A tryptophan on a helix is the most distinctive residue at this site on a type II toxin-antitoxin system RelE/ParE family toxin from an unclassified Rhizobium. The binder was a nanobody, and both chains are numbered sequentially, without antibody numbering. All structures and binding outcomes here were computed, and none was measured.

Target sequence: MGYTLRPQAERDIIEAVKYIADHNPVAARRLRIDLLETMRRLGDMPMLGRHRDGTAEDLRSFPEGSYLIFYRVVKDGVAIIRVLHAARDWSNAMREPRY

Starting nanobody: QVQLVETGGGLVQAGGSLRLSCAASGNISSFDLMGWFRQAPGKQRELVAAILVNGSIDYADSVKGRFTISRDNTKGSVYLQMNSLKPEDTAVYYCAALEVIRPYRRISYWGRGTQVTVSS

Predicted structure:
Amino acid sequence: MGYTLRPQAERDIIEAVKYIADHNPVAARRLRIDLLETMRRLGDMPMLGRHRDGTAEDLRSFPEGSYLIFYRVVKDGVAIIRVLHAARDWSNAMREPRY
Amino acid sequence: QVQLVETGGGLVQAGGSLRLSCAASGNISSFDLMGWFRQAPGKQRELVAAILVNGSIDYADSVKGRFTISRDNTKGSVYLQMNSLKPEDTAVYYCAALEVIRPYRRISYWGRGTQVTVSS
Repeated sequence: MGYTLRPQAERDIIEAVKYIADHNPVAARRLRIDLLETMRRLGDMPMLGRHRDGTAEDLRSFPEGSYLIFYRVVKDGVAIIRVLHAARDWSNAMREPRY
Repeated sequence: QVQLVETGGGLVQAGGSLRLSCAASGNISSFDLMGWFRQAPGKQRELVAAILVNGSIDYADSVKGRFTISRDNTKGSVYLQMNSLKPEDTAVYYCAALEVIRPYRRISYWGRGTQVTVSS
């Protein structure tokens, strides 16, 4: 049991760490450690995350700090799809129509 | 339908405090985040504070140490305690919620806003 990182997820982690490293290198290192440790836990217990949409792809998410880890359950663990900051791009999110 | 209603705005002198409340109606269990934005006249809307379902909190740098966000899971409410208020905190404050469906599909919900005015 374990995890694999899709290329975009690996880039997401690098970007997340770089985002805070200029101002808080201790927090940046902590973020990287916490994300990787949580991914290991998801590989061991793939059903920990919240199921998202019931599609054929069994997409799940799990929060770590202010980030959401998106992953799929695979034969031998999990595949990490994306790692995205939950709040950073909030203003660009699709708005619910007003009634 | 989701509705967010803000209360607690008003006029206060610099150095004072206000507590904003936001009541959510509808299916609130789907929100991944709740939080507060503000918009001053002639400026873009900016994030003030956000709280995730796991309790993790983000603050704008300009309010750290002065504002505290909290969430009442039993009532589906979110609060913003604003201390040491400055004239530059004057803005319309909006309660907001975010549902993250997929990595790039996110739906935001917005309240109508409540005015906060800080006089010098």

That tryptophan, target W90, lay against the nanobody's framework, CDR1 and CDR3. Each trial made one replacement in the baseline, the best design so far, and only improvements were carried forward.

## Trial 1: L33F

L33F was flagged for a predicted affinity loss. In CDR1, leucine had rested against target A86, A87 and W90, but phenylalanine gave no reliable pose. Its rigid ring may have been too large for that space.

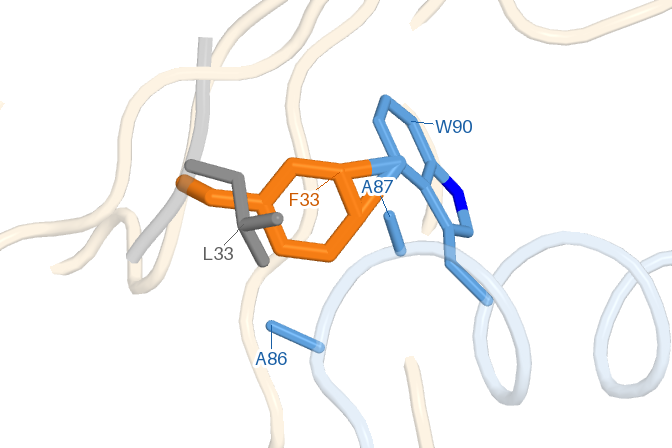
L33F beside target A86, A87 and W90, with the old side chain gray, the new one orange and target residues blue. Dashes in these pictures mark polar contacts in a single prediction; the text follows the consensus of the predictions, so the two can differ.

## Trial 2: A97W

If the binder took on A97W, its engagement with the target was expected to suffer. This CDR3 alanine had only grazed target W90, and the tryptophan variant could not be placed with confidence. A faint contact did not necessarily mean there was room to grow.

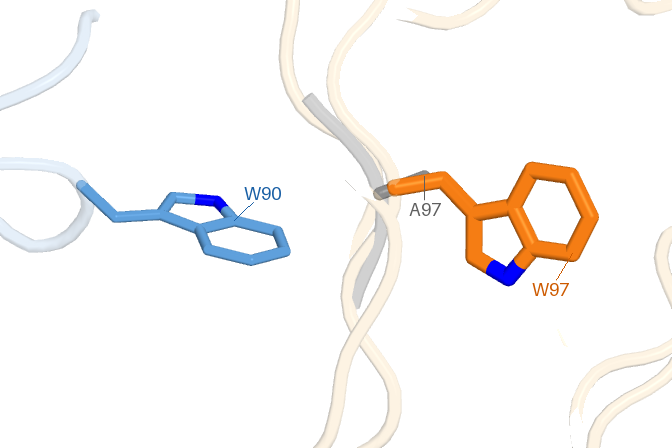
A97W near target W90, with the variant laid onto the earlier design's pose.

## Trial 3: S29K

Consider S29K, which left predicted binding about the same. The CDR1 serine had brushed target R50, while lysine made no lasting contact. The position seemed to contribute little, and serine stayed.

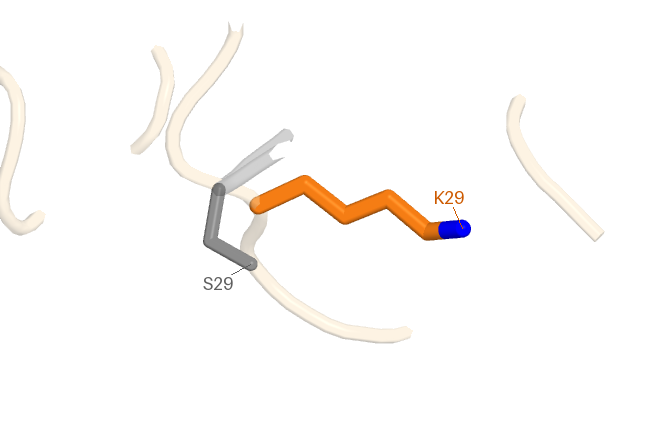
S29K, with no target residue close enough to be drawn.

## Trial 4: G35Y

With G35Y, the baseline remained the better predicted binder. Glycine in CDR1 had lain just within reach of target W90, and tyrosine left the pose uncertain. Having no side chain may have been what let this position sit so near the target.

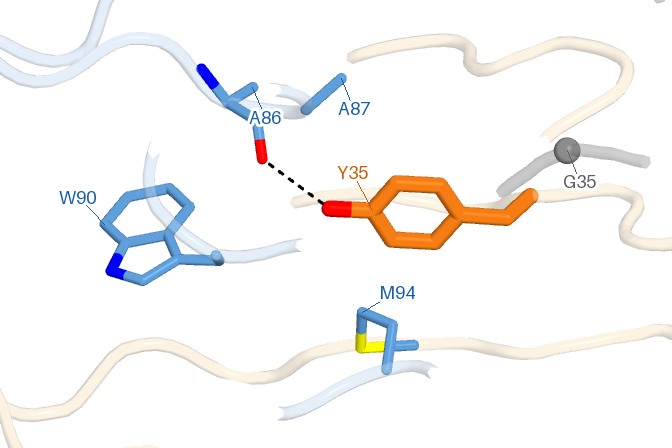
G35Y with target A86, A87, W90 and M94.

## Trial 5: V53Y

Swapping in V53Y made a stronger predicted binder. The CDR2 valine had held no steady contact, whereas tyrosine lay against target R50 and P63. Aromatic rings pair well with arginine and proline, and this one probably bridged a gap that valine could not. V53Y entered the baseline.

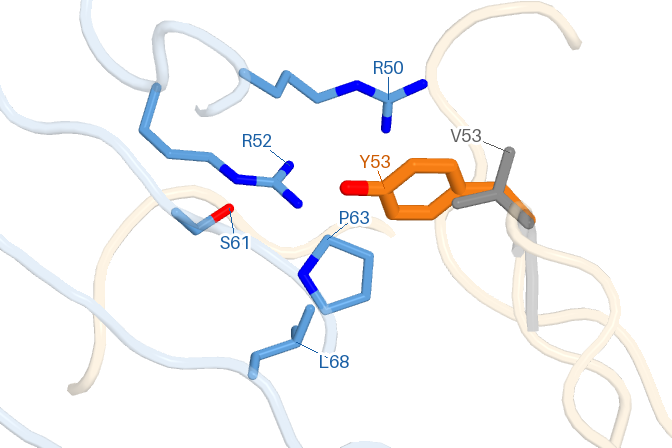
V53Y with target R50, R52, S61, P63 and L68.

## Trial 6: L98F

The computed binding outlook for L98F was negative. Leucine in CDR3 had leaned on target W90, but phenylalanine yielded no dependable complex. Two aromatic rings can pack well together, yet space here may have been too tight.

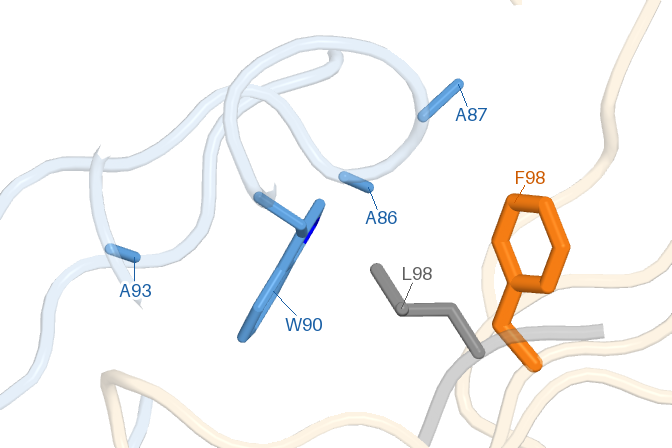
L98F with target A86, A87, W90 and A93.

## Trial 7: D58N

D58N drew a flag for a large predicted affinity loss. In the baseline, this CDR2 aspartate hydrogen-bonded to target H85, and with asparagine the pose became unreliable. The two side chains are similar in size, so the charge or the paired acceptor oxygens probably mattered.

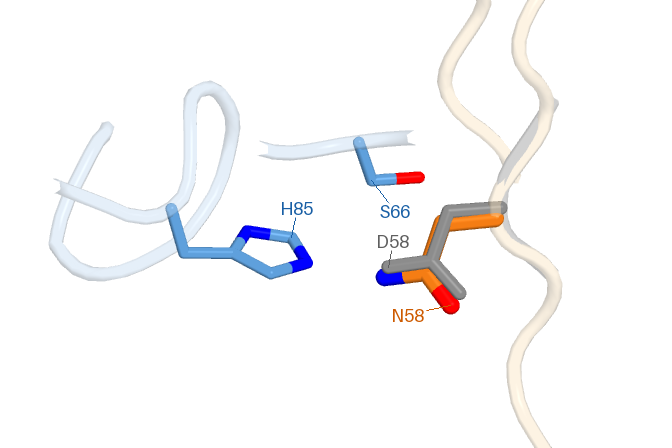
D58N near target S66 and H85, with the variant laid onto the earlier design's pose.

## Trial 8: D32N

Once the binder took on D32N, its modelled engagement was impaired. The CDR1 aspartate had formed salt bridges with target R50 and R52, while the asparagine variant found no convincing placement. A neutral amide was presumably a poor substitute beside these positive charges.

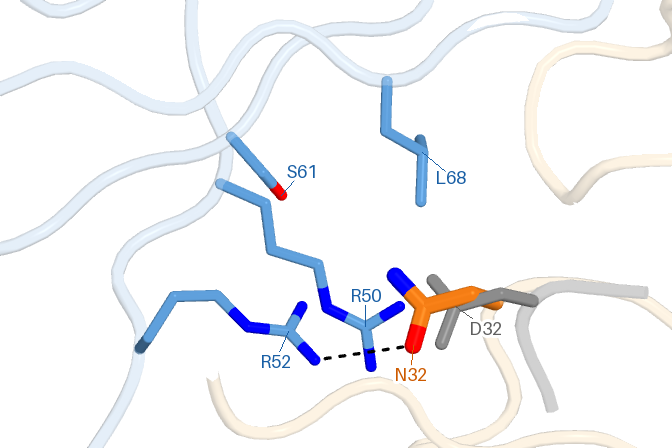
D32N with target R50, R52, S61 and L68.

## Trial 9: Y53N

Next came Y53N, which worsened predicted binding. Tyrosine had covered target R50 and P63, but asparagine only skimmed R50, and binder D58 lost its hydrogen bond to target H85. The shorter side chain apparently lacked the ring's reach and surface.

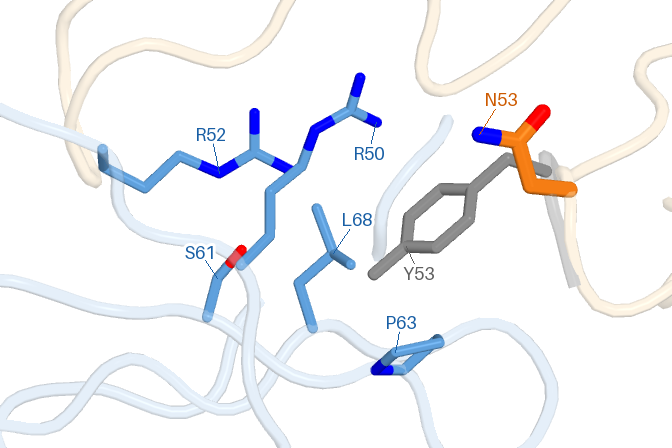
Y53N with target R50, R52, S61, P63 and L68.

## Trial 10: L98P

L98P was predicted to bind less well than the baseline. Leucine's contact with target W90 gave way to an uncertain pose. Proline restricts the backbone and removes its amide hydrogen, either of which could have disturbed CDR3.

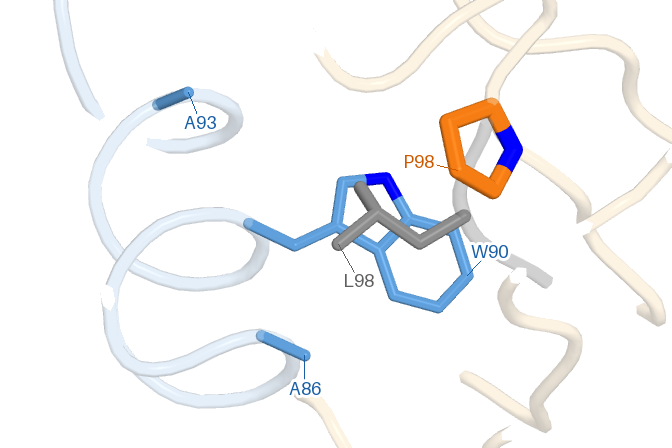
L98P with target A86, W90 and A93.

## Trial 11: M34F

Swapping in M34F produced a much weaker predicted binder. The CDR1 methionine had hardly touched target W90, and phenylalanine gave no trustworthy pose. So faint a contact did not explain the loss, though this position often faces a nanobody's core, where a ring might disrupt packing.

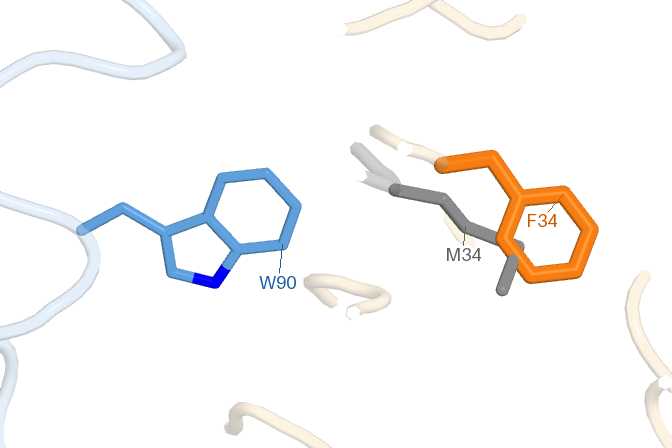
M34F near target W90.

## Trial 12: A96W

For A96W, the computed outlook was strongly negative. Alanine at the base of CDR3 had sat directly against target W90, and the tryptophan variant could not be positioned reliably. The larger residue probably claimed space that the target's own ring needed.

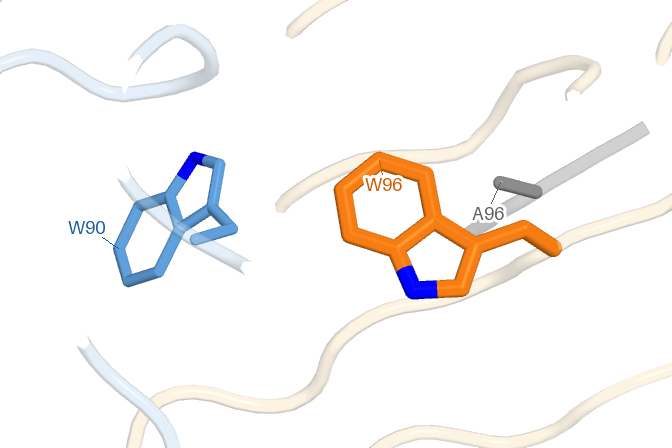
A96W beside target W90.

## Trial 13: P103S

The flag on P103S was a steep drop in predicted affinity. This CDR3 proline had nestled against target F70 and R82, whereas serine left the complex unresolved. The replacement likely gave up both nonpolar surface and loop stiffness, and the trial could not separate the two.

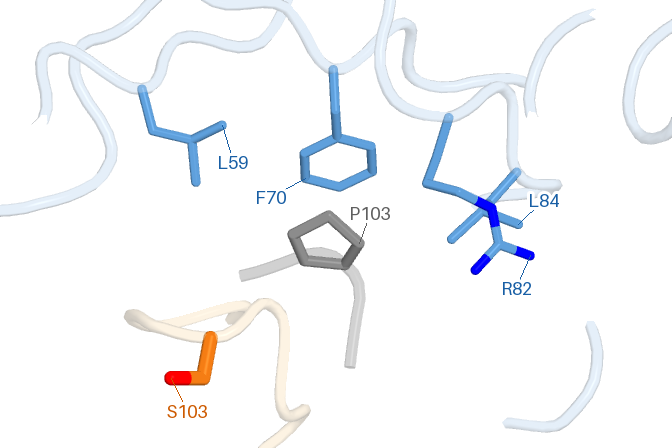
P103S near target L59, F70, R82 and L84, with the variant laid onto the earlier design's pose.

## Trial 14: L52N

With L52N in the binder, predicted engagement weakened. The CDR2 leucine had touched target S66 and A86, but asparagine met P63 instead. Binder S29 gained a backbone hydrogen bond to target R50. However, binder S56 and D58 lost hydrogen bonds to the target's G65 backbone and H85, respectively, and binder Q1 left target Y99. Leucine may have kept CDR2 seated for its neighbors to bond.

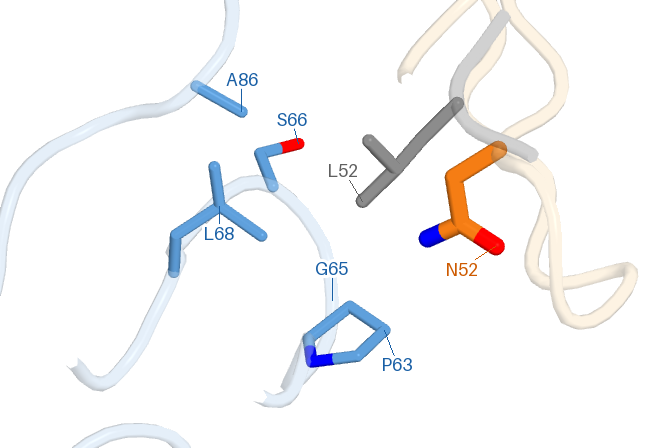
L52N with target P63, G65, S66, L68 and A86.

## Trial 15: L98N

Consider L98N, which greatly improved predicted binding. Like leucine, asparagine lay against target W90, but now binder R106 also touched that ring and binder S108 hydrogen-bonded to it. Binder Q1, L33 and V100 gave up contacts with target Y99, A87 and L68, respectively. A compact polar residue may have let CDR3 settle around W90 as leucine, phenylalanine and proline had not. L98N joined V53Y in the baseline.

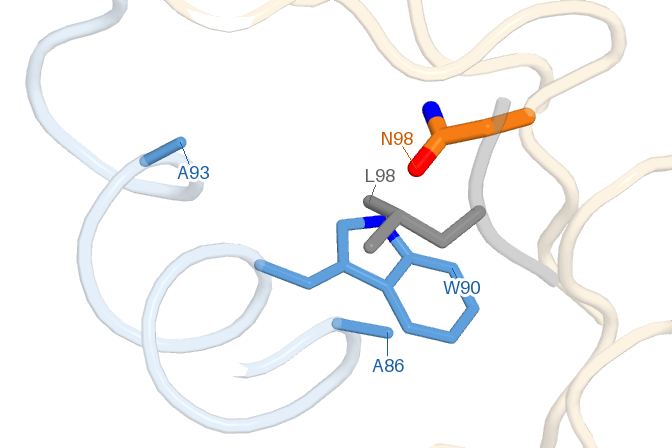
L98N with target A86, W90 and A93.

## Trial 16: Y53V

After the reversion Y53V, the baseline was by far the better predicted binder. Tyrosine had by now reached target L68 as well as R50 and P63. Valine held none of them steadily, and binder V100 lost its packing against target R52. As with asparagine, a short side chain seemed unable to span the gap.

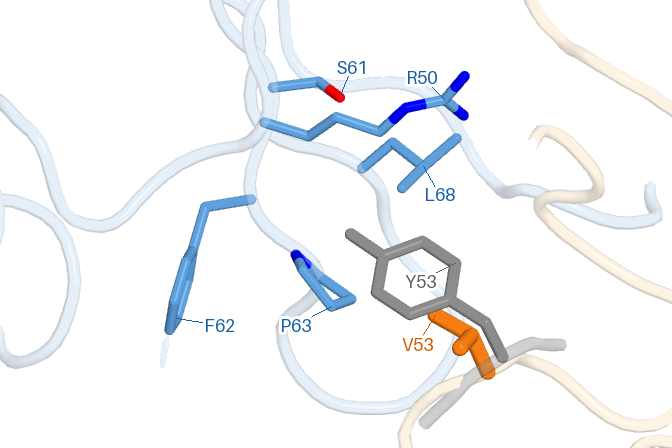
Y53V with target R50, S61, F62, P63 and L68.

## Trial 17: N54Q

Swapping in N54Q left a far weaker binder in the prediction. The CDR2 asparagine had rested on target P63 and hydrogen-bonded to the backbone of G65, but glutamine gave no credible pose. The amide was retained, so the extra carbon probably carried it out of position.

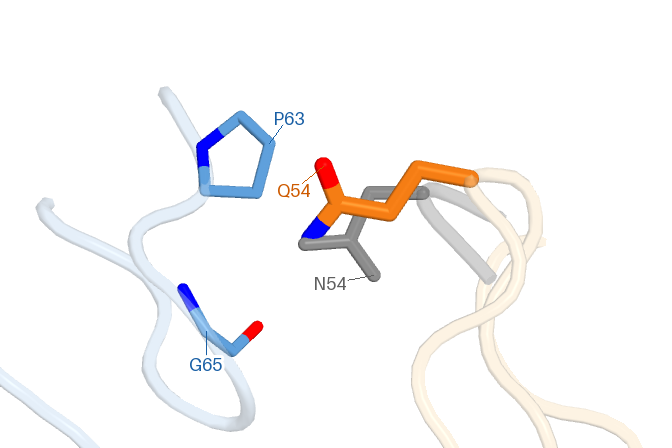
N54Q near target P63 and G65, with the variant laid onto the earlier design's pose.

## Trial 18: N98K

The predicted outlook for N98K was sharply negative. Asparagine had fitted against target W90, while the lysine variant had no well-defined placement. Polarity alone did not seem to be enough, and a long, charged side chain may have been hard to accommodate here.

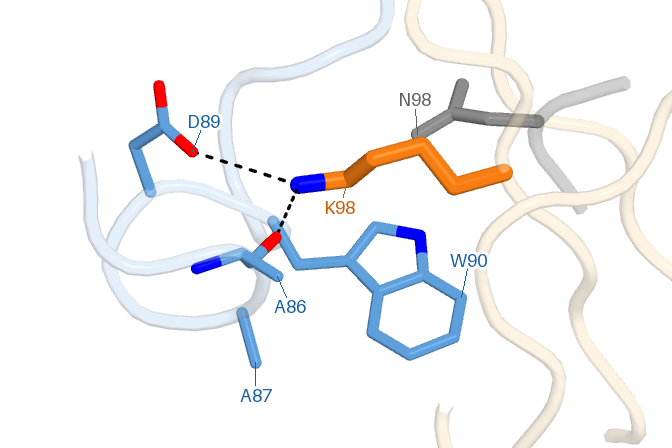
N98K with target A86, A87, D89 and W90.

## Trial 19: R106Y

R106Y was flagged for a large predicted affinity gain. In CDR3, tyrosine kept arginine's contacts with target W90 and A93 but gave up its hydrogen bond to the A86 backbone. Binder L33 regained target A87 and framework L47 reached target A87 and S91, although binder V100 lost its packing on target R52. A neutral ring may have suited this nonpolar patch better and helped the framework sit closer. R106Y was kept.

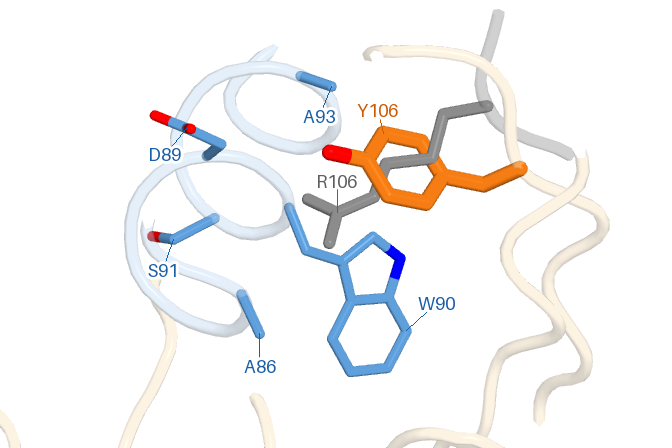
R106Y with target A86, D89, W90, S91 and A93.

## What the predictions favored

The best design combined V53Y, L98N and R106Y. It had a confidently modelled interface and was predicted to bind far better than the starting nanobody.

Final nanobody: QVQLVETGGGLVQAGGSLRLSCAASGNISSFDLMGWFRQAPGKQRELVAAILYNGSIDYADSVKGRFTISRDNTKGSVYLQMNSLKPEDTAVYYCAANEVIRPYRYISYWGRGTQVTVSS

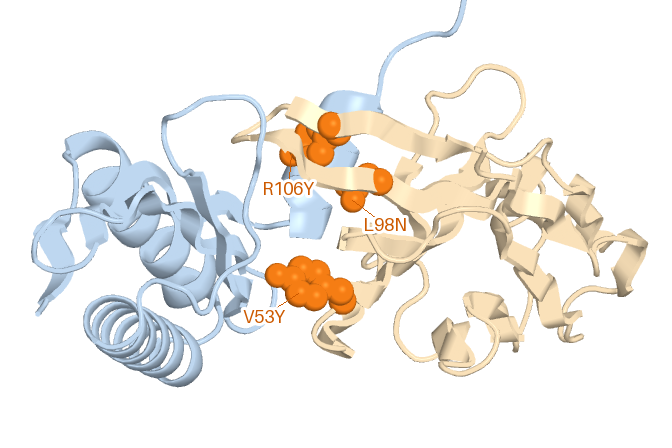
The final complex, with the target pale blue, the binder pale orange and side chains that differ from the start shown as orange spheres.

Above all, the predictions favored a close fit around target W90, supplied by binder L33, F37, A96, N98, Y106 and a hydrogen bond from S108. Binder position 96 did better small, 98 with a compact neutral amide, and 106 with an aromatic ring.

Elsewhere, they favored a negative charge at binder 32 for target R50 and R52, and tyrosine at 53 for target R50 and P63. The rest of CDR2 did best with leucine at 52, a short amide at 54 for the target's G65 backbone, and aspartate at 58 for target S66 and H85. Proline at binder 103 suited target F70 and R82.

The changes to avoid, on these predictions, were large rings at binder 33 to 35 and 96 to 98, proline or lysine at 98, and short side chains at 53. Neutralizing either aspartate, lengthening N54, or trading L52 or P103 for a polar residue was also disfavored.